# An antibody Fv against a Deinococcus cytoplasmic protein

An arginine at the end of a helical stretch gave this site its character: in the starting model, it paired with an antibody glutamate and lay against an antibody tyrosine. It belonged to a cytoplasmic protein from Deinococcus, which also presented a largely nonpolar loop to the antibody. All structures and outcomes described here were computed by structure prediction, and no binding was measured.

Target sequence: MPEGTVTREEAIWQFCGFHRHLLKRSAQCGCFYCLRLFSPSEIEAWTDHEQTALCPHCCIDAVLPDVPLYVLDAELLRAMHEAFF

Starting Fv: VH: EVQLVESGGGLVQPGGSLRLSCAASGFTISDFYMNWVRQAPGKGLEWVGEIWEKNGSKTTHYAESVKGRFTISRDDSKNSLYLQMNSLKTEDTAVYYCARGVYLPGFDFNEEHLDQPWGQGTTVTVSS VL: DIVMTQTPLSLSVTPGQPASISCKSSQSVVDGYGYSYLNWVLQKPGQSPQRLIYEGSKRDSGVPDRFSGSGSGTDFTLKISRVEAEDVGVYYCMQDYGLYTFGQGTKLEIK

Computed backbone of the complex, before any changes:
């Protein structure tokens, strides 16, 4: 069962790239490197041909949009930080 | 079983108001984008709007043709979605469907792919 | 808004013959990971819409394998290898990359 599937953290991680279309629909977003929650309107810099956000506070491309598949909160950001940093 | 049941349609005069309901069962509506879609007689499908609301966050989006006149809301205690339609026009005449949005970027969260249910629709007629 | 354009808008097919429907989007509905946010929906006469194809090419449960979806980027195709009487209805492409938009629909009739 784990073979051929991704872990929950790996699945959530996919939302930190190529996600401009999701950020347009999100009321908030969060960086799991620096653990800050903020408005997508604060994003000023992009990578991946303008499709992947850089965190306005730490400049790392670890920004998660607010989507139904997970609960975006401080606990999630800490769990993702631990899993990937 | 996942089901969506629309109700509240009827005949209303231009300028009037009507509130549509969509009762969901078999899933929790707060876990999904929820949408209203309509179909005018003899015409194609037209998206009306969507709501996402969870954990204190709320976003709503509307088609330009209904913005400012229609409001989407929900009541999580009744697992129900609503469409408040104000300042109705004859061009709002349609069958209205609620639909659960499926957001899967190509990975398996729970080992099963989620169905994309549509309700049976409720008819709104706006006529003098 | 992402505009979805279908061709043809009407199709009359002899039973057992193939059918093909094109859908073009005004911008890509495929993300940088390669996932297609393109769906095909069928509305049979007198019925509610039902999804046939999701993620550009994946069939929903219970959809016969004579239905296939293909394409990428802005160009997508639905093919029916052998049309049957039960396939009559209106076929819509729909994108859920952003806020939903639908193609105009393609009416399939048996000749």
């Amino acid at each position: 069962m784990p073979e051929g599937t991704v872990t929950r953290e790996e699945a959530i991680w996919q939302f930190c790239g190529f996600h401009r279309h999701l950020l347009k629909r999100s009321a908030q977003c969060g960086c799991f490197y620096c653990l800050r929650l903020f408005s997508p309107s604060e994003i000023e810099a992009w990578t991946d041909h303008e499709q992947t956000a850089l965190c306005p506070h730490c400049c790392i491309d670890a920004v998660l949009p607010d989507v139904p598949l997970y609960v975006l909160d401080a606990e999630l950001l800490r769990a993702m930080h631990e899993a990937f940093f | 079983e996942v089901q969506l049941v629309e109700s509240g349609g009827g005949l209303v005069q231009p300028g009037g108001s009507l509130r549509l309901s969509c009762a969901a069962s078999g899933f929790t509506i707060s876990d999904f984008y929820m949408n209203w879609v309509r179909q005018a007689p003899g015409k194609g499908l037209e998206w009306v709007g969507e709501i996402w609301e969870k954990n204190g966050s709320k976003t709503t989006h509307y088609a330009e043709s209904v913005k400012g006149r229609f409001t989407i809301s929900r009541d999580d205690s009744k697992n129900s979605l609503y469409l408040q339609m104000n300042s109705l026009k004859t061009e709002d005449t349609a069958v209205y469907y609620c639909a659960r949005g499926v957001y899967l970027p190509g990975f398996d969260f729970n080992e099963e792919h989620l169905d994309q249910p549509w309700g049976q629709g409720t008819t709104v007629t706006v006529s003098s | 808004d992402i505009v979805m354009t279908q061709t043809p808008l009407s199709l009359s097919v002899t039973p057992g013959q193939p059918a093909s429907i094109s859908c073009k989007s005004s911008q890509s509905v495929v993300d940088g990971y390669g996932y297609s946010y393109l769906n095909w929906v069928l509305q049979k006469p007198g019925q509610s819409p039902q999804r046939l194809i999701y993620e550009g090419s994946k069939r929903d449960s219970g959809v016969p394998d004579r239905f296939s979806g293909s394409g990428s980027g802005t160009d997508f195709t639905l093919k029916i290898s052998r049309v049957e009487a039960e396939d009559v209805g209106v076929y819509y492409c729909m994108q859920d990359y952003g806020l939903y938009t639908f193609g105009q629909g393609t009416k399939l009739e048996i000749k």

Numbering runs sequentially along each chain, without an antibody numbering scheme. Antibody residues are marked heavy or light, and unmarked residues belong to the target. Each trial was built on and compared with the reference, the best design up to that point.

## The heavy chain between the helices and the loop

Trial 1 changed Y to E at position 33 of the heavy chain, in CDR-H1, where the tyrosine rested against R25 and P68. The variant ranked far worse than the reference and could not be placed confidently on the target. Although glutamate can pair with arginine, its charge probably could not replace a broad ring lying against both arginine and proline.

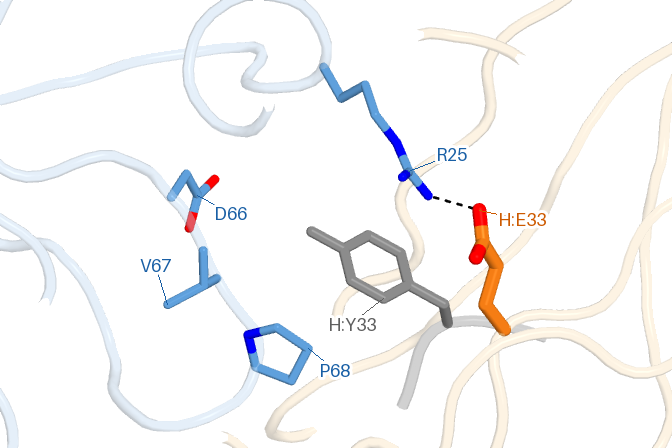
Y to E at heavy position 33, with the old side chain gray, the new one orange, and target R25, D66, V67 and P68 blue. Throughout, dashed lines are the polar contacts of just the one model drawn; the description keeps to bonds found in a majority of the models.

In trial 2, the mutation was Y to M at heavy position 103, a CDR-H3 residue in contact with F15, L22 and V67. The ranking hardly moved, and the reference was kept. Methionine reached the same residues, while heavy F107 added contact with Q14. This nonpolar patch apparently accepted a flexible hydrophobic chain as readily as a ring.

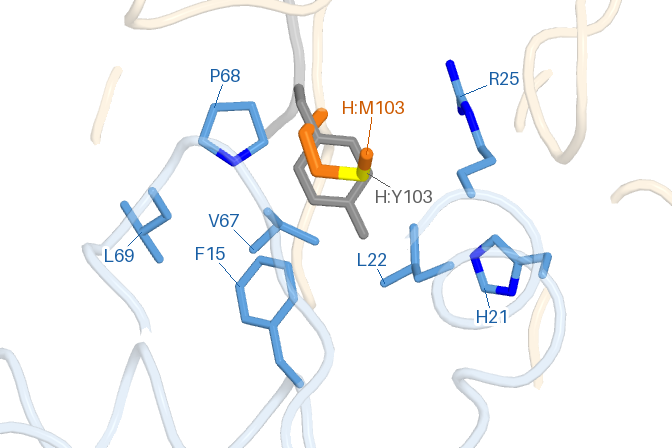
Y to M at heavy position 103, with target residues including F15, L22 and V67.

## Along the target helices

Trial 3 changed Y to H at light position 97, in CDR-L3, where the tyrosine leaned on H21. The calculation disfavored it. No reliable pose emerged, so the cause was uncertain, but a smaller, more polar ring may have made a poorer packing partner for the target histidine.

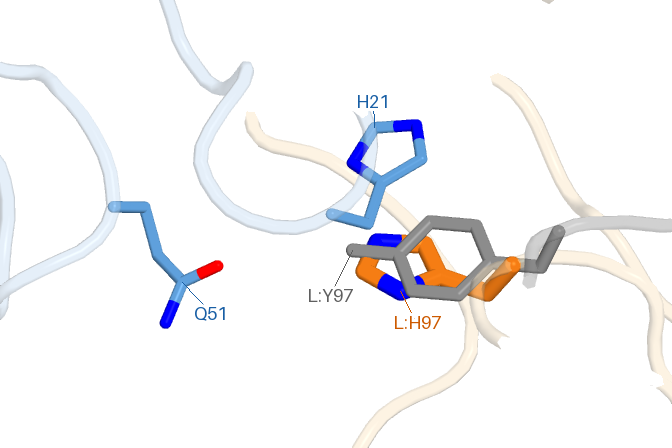
Y to H at light position 97, with target H21 and Q51.

Trial 4 changed F to Y at heavy position 109, a CDR-H3 residue that then had no consistent contact with the target. The predicted effect was neutral, and phenylalanine stayed. The tyrosine hydrogen-bonded to R8 and lay against R8, A11 and L69, while several contacts elsewhere rearranged. These added interactions did not explain the unchanged rank: a fuller interface need not be a better one.

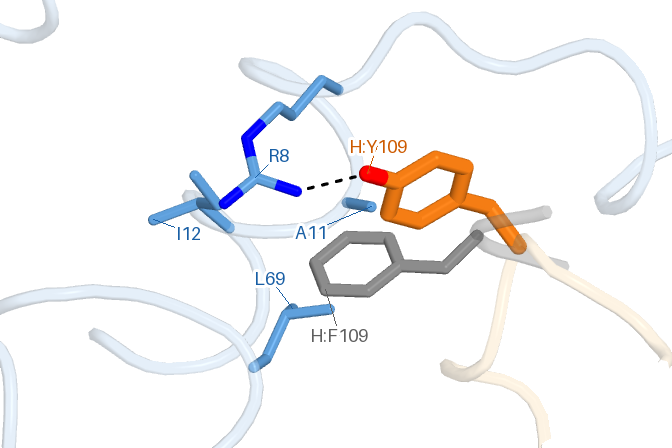
F to Y at heavy position 109, with target R8, A11, I12 and L69.

Trial 5 combined F to L at heavy position 32, in CDR-H1, with D to V at light position 31, in CDR-L1. The phenylalanine had only grazed P68, and the aspartate F18 and H21. The pair came out behind in the prediction, with no dependable pose. Either original residue might have helped shape its loop, but their effects could not be separated.

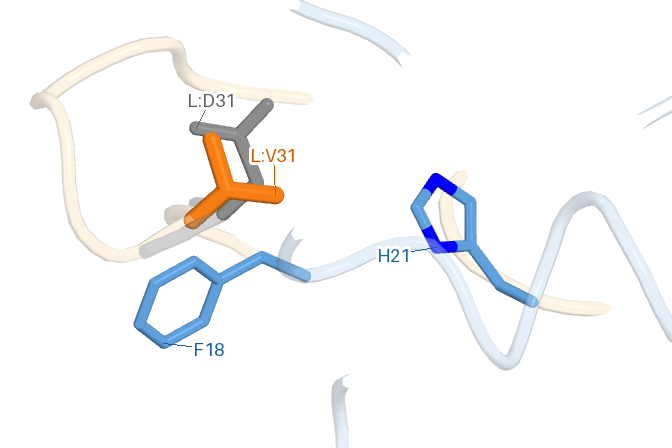
D to V at light position 31, with target F18 and H21.

## CDR-L3 beside K24 and R25

Trial 6 changed G to D at light position 98, where the glycine made only glancing contact with R25. This variant ranked far better and became the reference. The aspartate formed a salt bridge with K24. Light Y37 also gained packing and a hydrogen bond with H21, and light Y100 a hydrogen bond to R25, although heavy N55 left V71 and heavy S57 lost its bond to D66. Matching the lysine's charge probably helped seat the light chain against this basic helix.

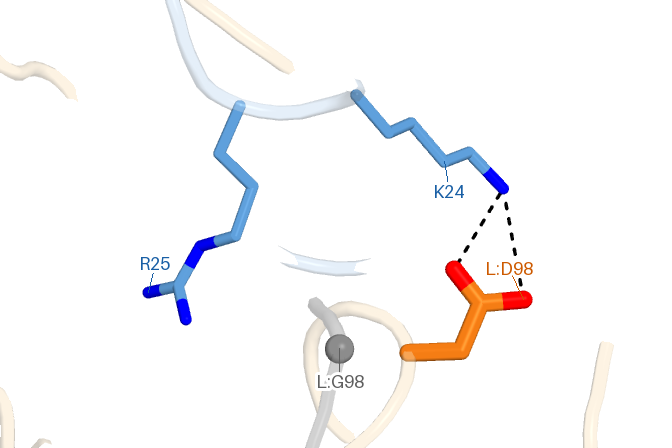
G to D at light position 98, with target K24 and R25.

Trial 7 changed Y to A at light position 100, whose tyrosine now hydrogen-bonded to R25. The predicted effect was negative. Alanine made no lasting contact, and light Y37 stopped packing against H21, though light L99 picked up R25. That nonpolar contact was apparently a poor substitute for the tyrosine's reach and hydroxyl group.

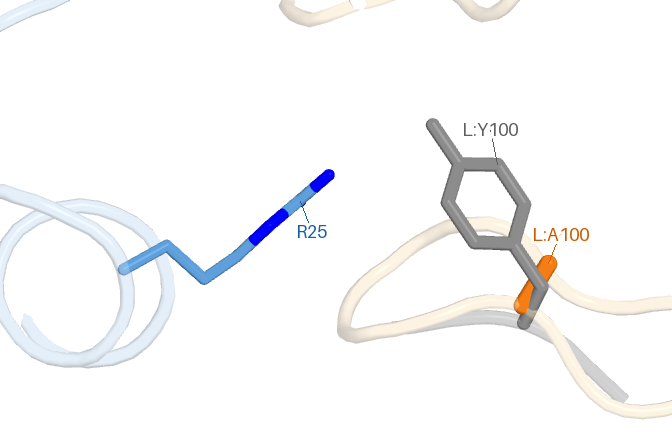
Y to A at light position 100, with target R25.

## CDR-H3 near A11 and L69

In trial 8, the mutation was F to A at heavy position 107, whose ring sat against A11, F15 and L69. The variant came out ahead in the prediction and was carried forward as the reference. Alanine only brushed L69, but heavy F109 gained contact with A11, heavy H113 bonded to the P68 backbone, and heavy W52 packed against D66. The bulky ring may have kept neighboring residues from settling onto the target.

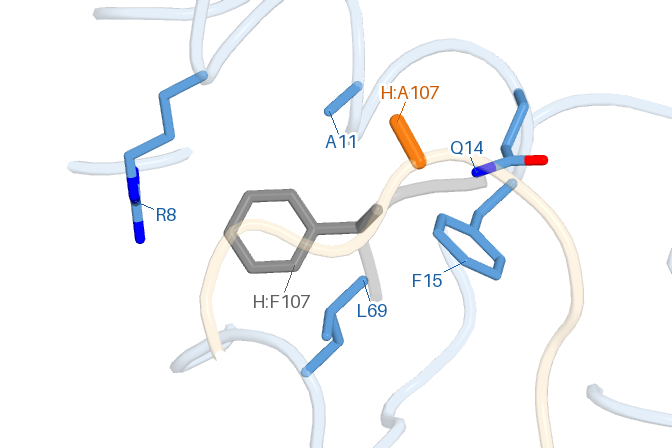
F to A at heavy position 107, with target residues including A11, F15 and L69.

Trial 9 changed F to S at heavy position 109, which by now lay against A11 and L69. It ranked lower than the reference. Serine found no steady partner, heavy H113 lost its hold on P68, and heavy H61 lost a hydrogen bond to the K24 backbone. Together with the earlier tolerance of tyrosine, this suggested that a large ring suited the nonpolar surface and helped support the loop.

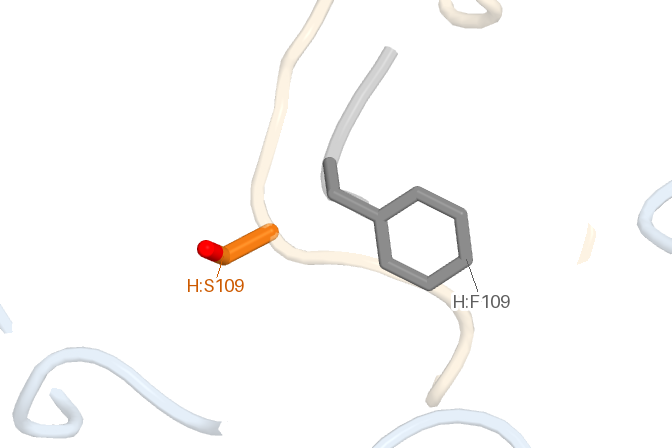
F to S at heavy position 109, with the old binder laid onto the new pose and no target residue within drawing range.

## Around the P68 loop and H21

Trial 10 changed W to N at heavy position 52, in CDR-H2. The tryptophan had covered D66 and P68 and hydrogen-bonded to the D66 backbone. This mutation was disfavored by the calculation. Asparagine kept both the backbone bond and contact with P68, and heavy K54 and light Y97 gained hydrogen bonds. However, packing on D66 disappeared, as did the backbone bonds of heavy H61 and heavy H113. The broad indole surface probably supplied something that hydrogen bonding alone could not.

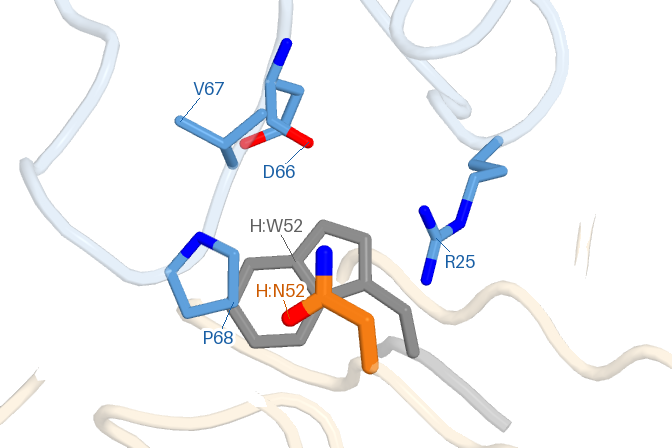
W to N at heavy position 52, with target R25, D66, V67 and P68.

Trial 11 paired H to W at heavy position 113, in CDR-H3, with Y to S at light position 97. The histidine had touched P68 and L69 and bonded to the P68 backbone, while the tyrosine had rested on H21. The predicted effect was strongly negative. The pose shifted, leaving the tryptophan without a consistent contact and the serine just skimming K24. Heavy W52 came away from D66, and heavy P105 moved onto F15 and L22. Added bulk at one position, lost packing at the other, or both could have been responsible.

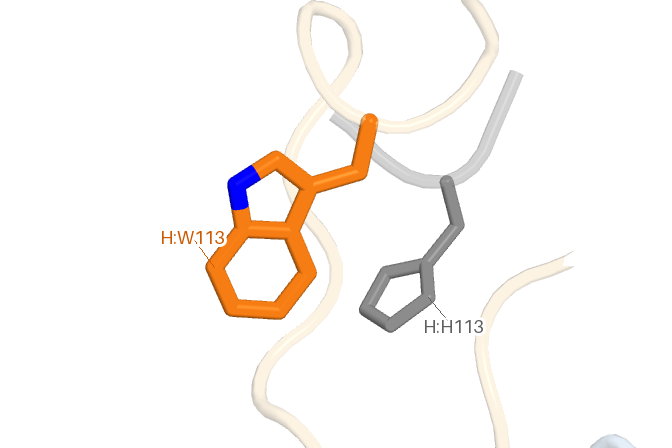
H to W at heavy position 113, with the old binder laid onto the new pose and no target residue within drawing range.

Trial 12 made two mutations in CDR-H2: K to R at heavy position 54 and S to L at heavy position 57. The lysine had no stable partner, and the serine lay at the fringe of A27, Q28 and D66. The calculation favored the pair, and both entered the reference. Arginine formed a salt bridge with D66 and hydrogen bonds to the backbone of P68 and Y70, while leucine settled against Q28. Elsewhere, heavy A107 reached F15, light Y97 bonded to Q51, and heavy H113 gave up its bond to P68. Arginine can donate hydrogen bonds in several directions, which plausibly suited this loop, but neither mutation was tested alone.

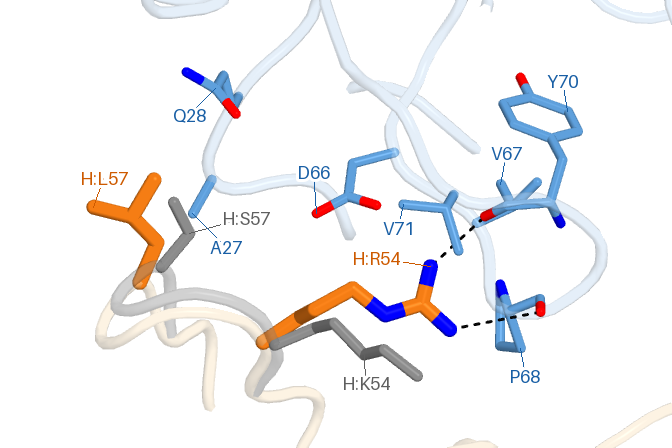
K to R at heavy position 54 and S to L at heavy position 57, with target residues including Q28, D66, P68 and Y70.

## The surface from Q14 to H21

Trial 13 joined G to F at heavy position 106, in CDR-H3, with Y to L at light position 97. The glycine had scarcely reached Q14, whereas the tyrosine packed against H21 and bonded to Q51. The variant ranked about level with the reference and was set aside. Phenylalanine covered Q14 and F15 as heavy A107 lost F15, and leucine kept the H21 contact without the Q51 bond. Nonpolar packing may have sufficed at light position 97, although a gain from one mutation could have hidden a loss from the other.

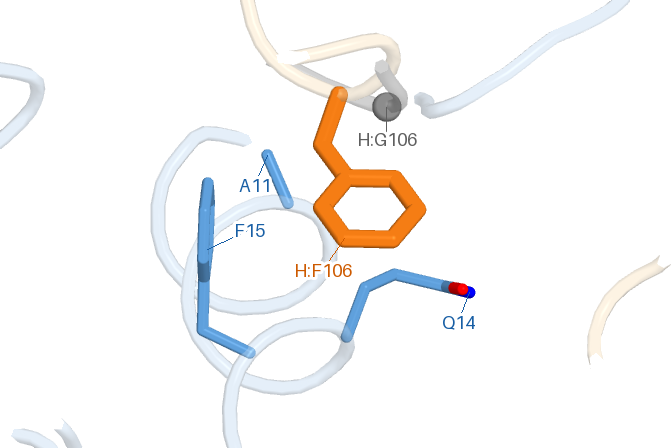
G to F at heavy position 106, with target A11, Q14 and F15.

Trial 14 changed Y to F at light position 33, in CDR-L1. This tyrosine lay across Q14, G17 and F18 and hydrogen-bonded to the backbone of Q14 and G17. The calculation showed no clear preference, so tyrosine remained. Phenylalanine preserved the packing without the hydrogen bonds. The hydroxyl probably offered little net benefit, as can happen when an interface bond merely replaces one made with water.

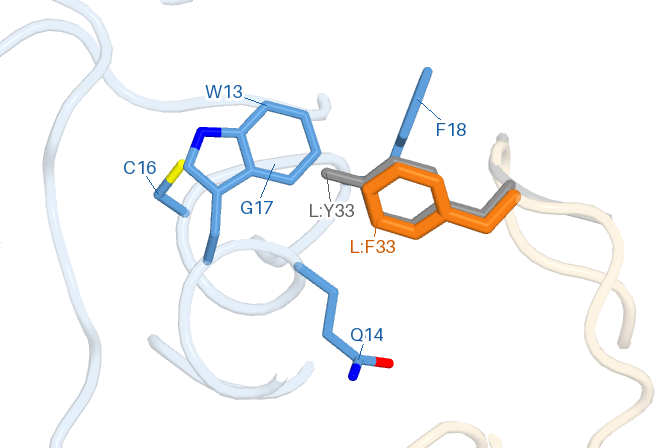
Y to F at light position 33, with target residues including Q14, G17 and F18.

## Both chains along H21, K24 and R25

In trial 15, the mutation was L to D at light position 99, a CDR-L3 residue resting against K24. The rank was essentially unchanged, and the reference stood. The aspartate made only marginal contact with K24, while heavy R54 lost its bond to P68 and heavy F109 its contact with L69. With light D98 already paired to the lysine, another acid may have had little to add.

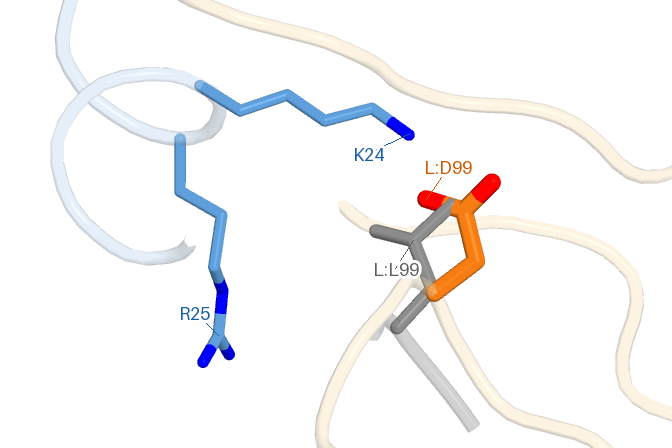
L to D at light position 99, with target K24 and R25.

Trial 16 combined E to K at heavy position 50, in CDR-H2, with Y to L at light position 37, in CDR-L1. The glutamate had formed the salt bridge with R25, and the tyrosine had both packed against and hydrogen-bonded to H21. The variant came out far behind in the prediction, and its placement was unreliable. A lysine facing R25 would be expected to repel it, and a leucine side chain cannot hydrogen-bond to H21, but the share of each remained unknown.

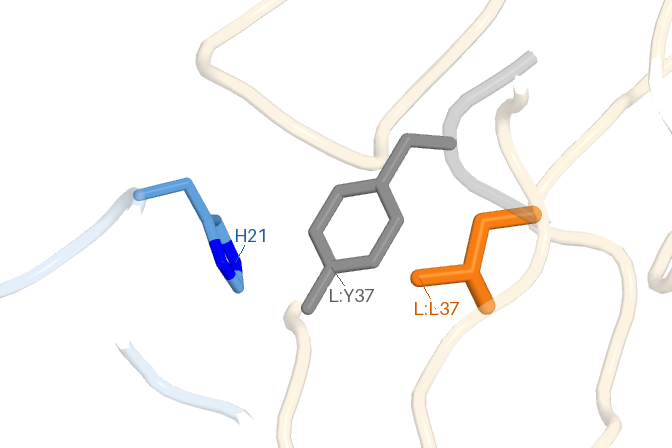
Y to L at light position 37, with target H21.

Trial 17 changed Y to L at heavy position 33, where the ring still lay against R25 and P68. It ranked far lower than the reference. Leucine hardly reached either residue. Heavy W52 gained a hydrogen bond to D66, but light Y100 lost its bond to R25, heavy H61 its bond to K24, and heavy A107 its contact with F15. Since glutamate had also been strongly disfavored here, the position seemed to need the length and flat face of tyrosine more than charge or hydrophobicity alone.

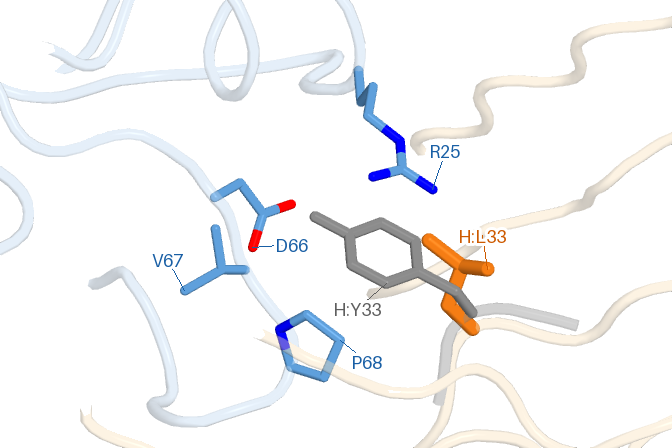
Y to L at heavy position 33, with target R25, D66, V67 and P68.

## The interface as a whole

The best design overall was the variant from trial 12. It carried G to D at light position 98, together with F to A at position 107, K to R at position 54 and S to L at position 57 of the heavy chain. It ranked far better than the start, and its interface was predicted with confidence.

Final Fv: VH: EVQLVESGGGLVQPGGSLRLSCAASGFTISDFYMNWVRQAPGKGLEWVGEIWERNGLKTTHYAESVKGRFTISRDDSKNSLYLQMNSLKTEDTAVYYCARGVYLPGADFNEEHLDQPWGQGTTVTVSS VL: DIVMTQTPLSLSVTPGQPASISCKSSQSVVDGYGYSYLNWVLQKPGQSPQRLIYEGSKRDSGVPDRFSGSGSGTDFTLKISRVEAEDVGVYYCMQDYDLYTFGQGTKLEIK

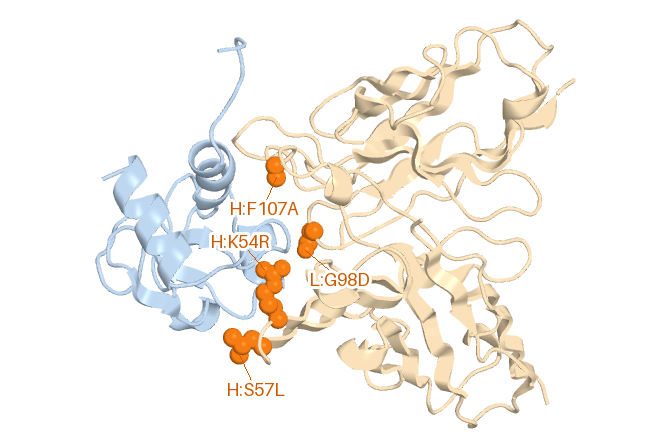
The whole final complex, with the target pale blue, the binder pale orange, and side chains that differ from the start as orange spheres.

The predictions favored a binder that met the target's basic pair with acids, light D98 for K24 and heavy E50 for R25, although the latter was changed only alongside another mutation. They also favored tyrosines around R25, with heavy Y33 providing packing and light Y100 a hydrogen bond. Along the target loop they preferred the large ring of heavy W52 and, as a pair, heavy R54 at D66 with heavy L57 on nearby Q28. Near A11 and L69, the favored arrangement was a small residue at heavy position 107 and an aromatic one at heavy position 109. Light Y37 and light Y97 supplied the packing around H21.

Methionine at heavy position 103, phenylalanine at light position 33 and aspartate at light position 99 were tolerated without gain. The changes to avoid, by these predictions, were replacing the rings at heavy positions 33, 52 and 109 or light position 100 with smaller nonaromatic side chains, putting histidine at light position 97 and, probably, placing a positive charge opposite R25.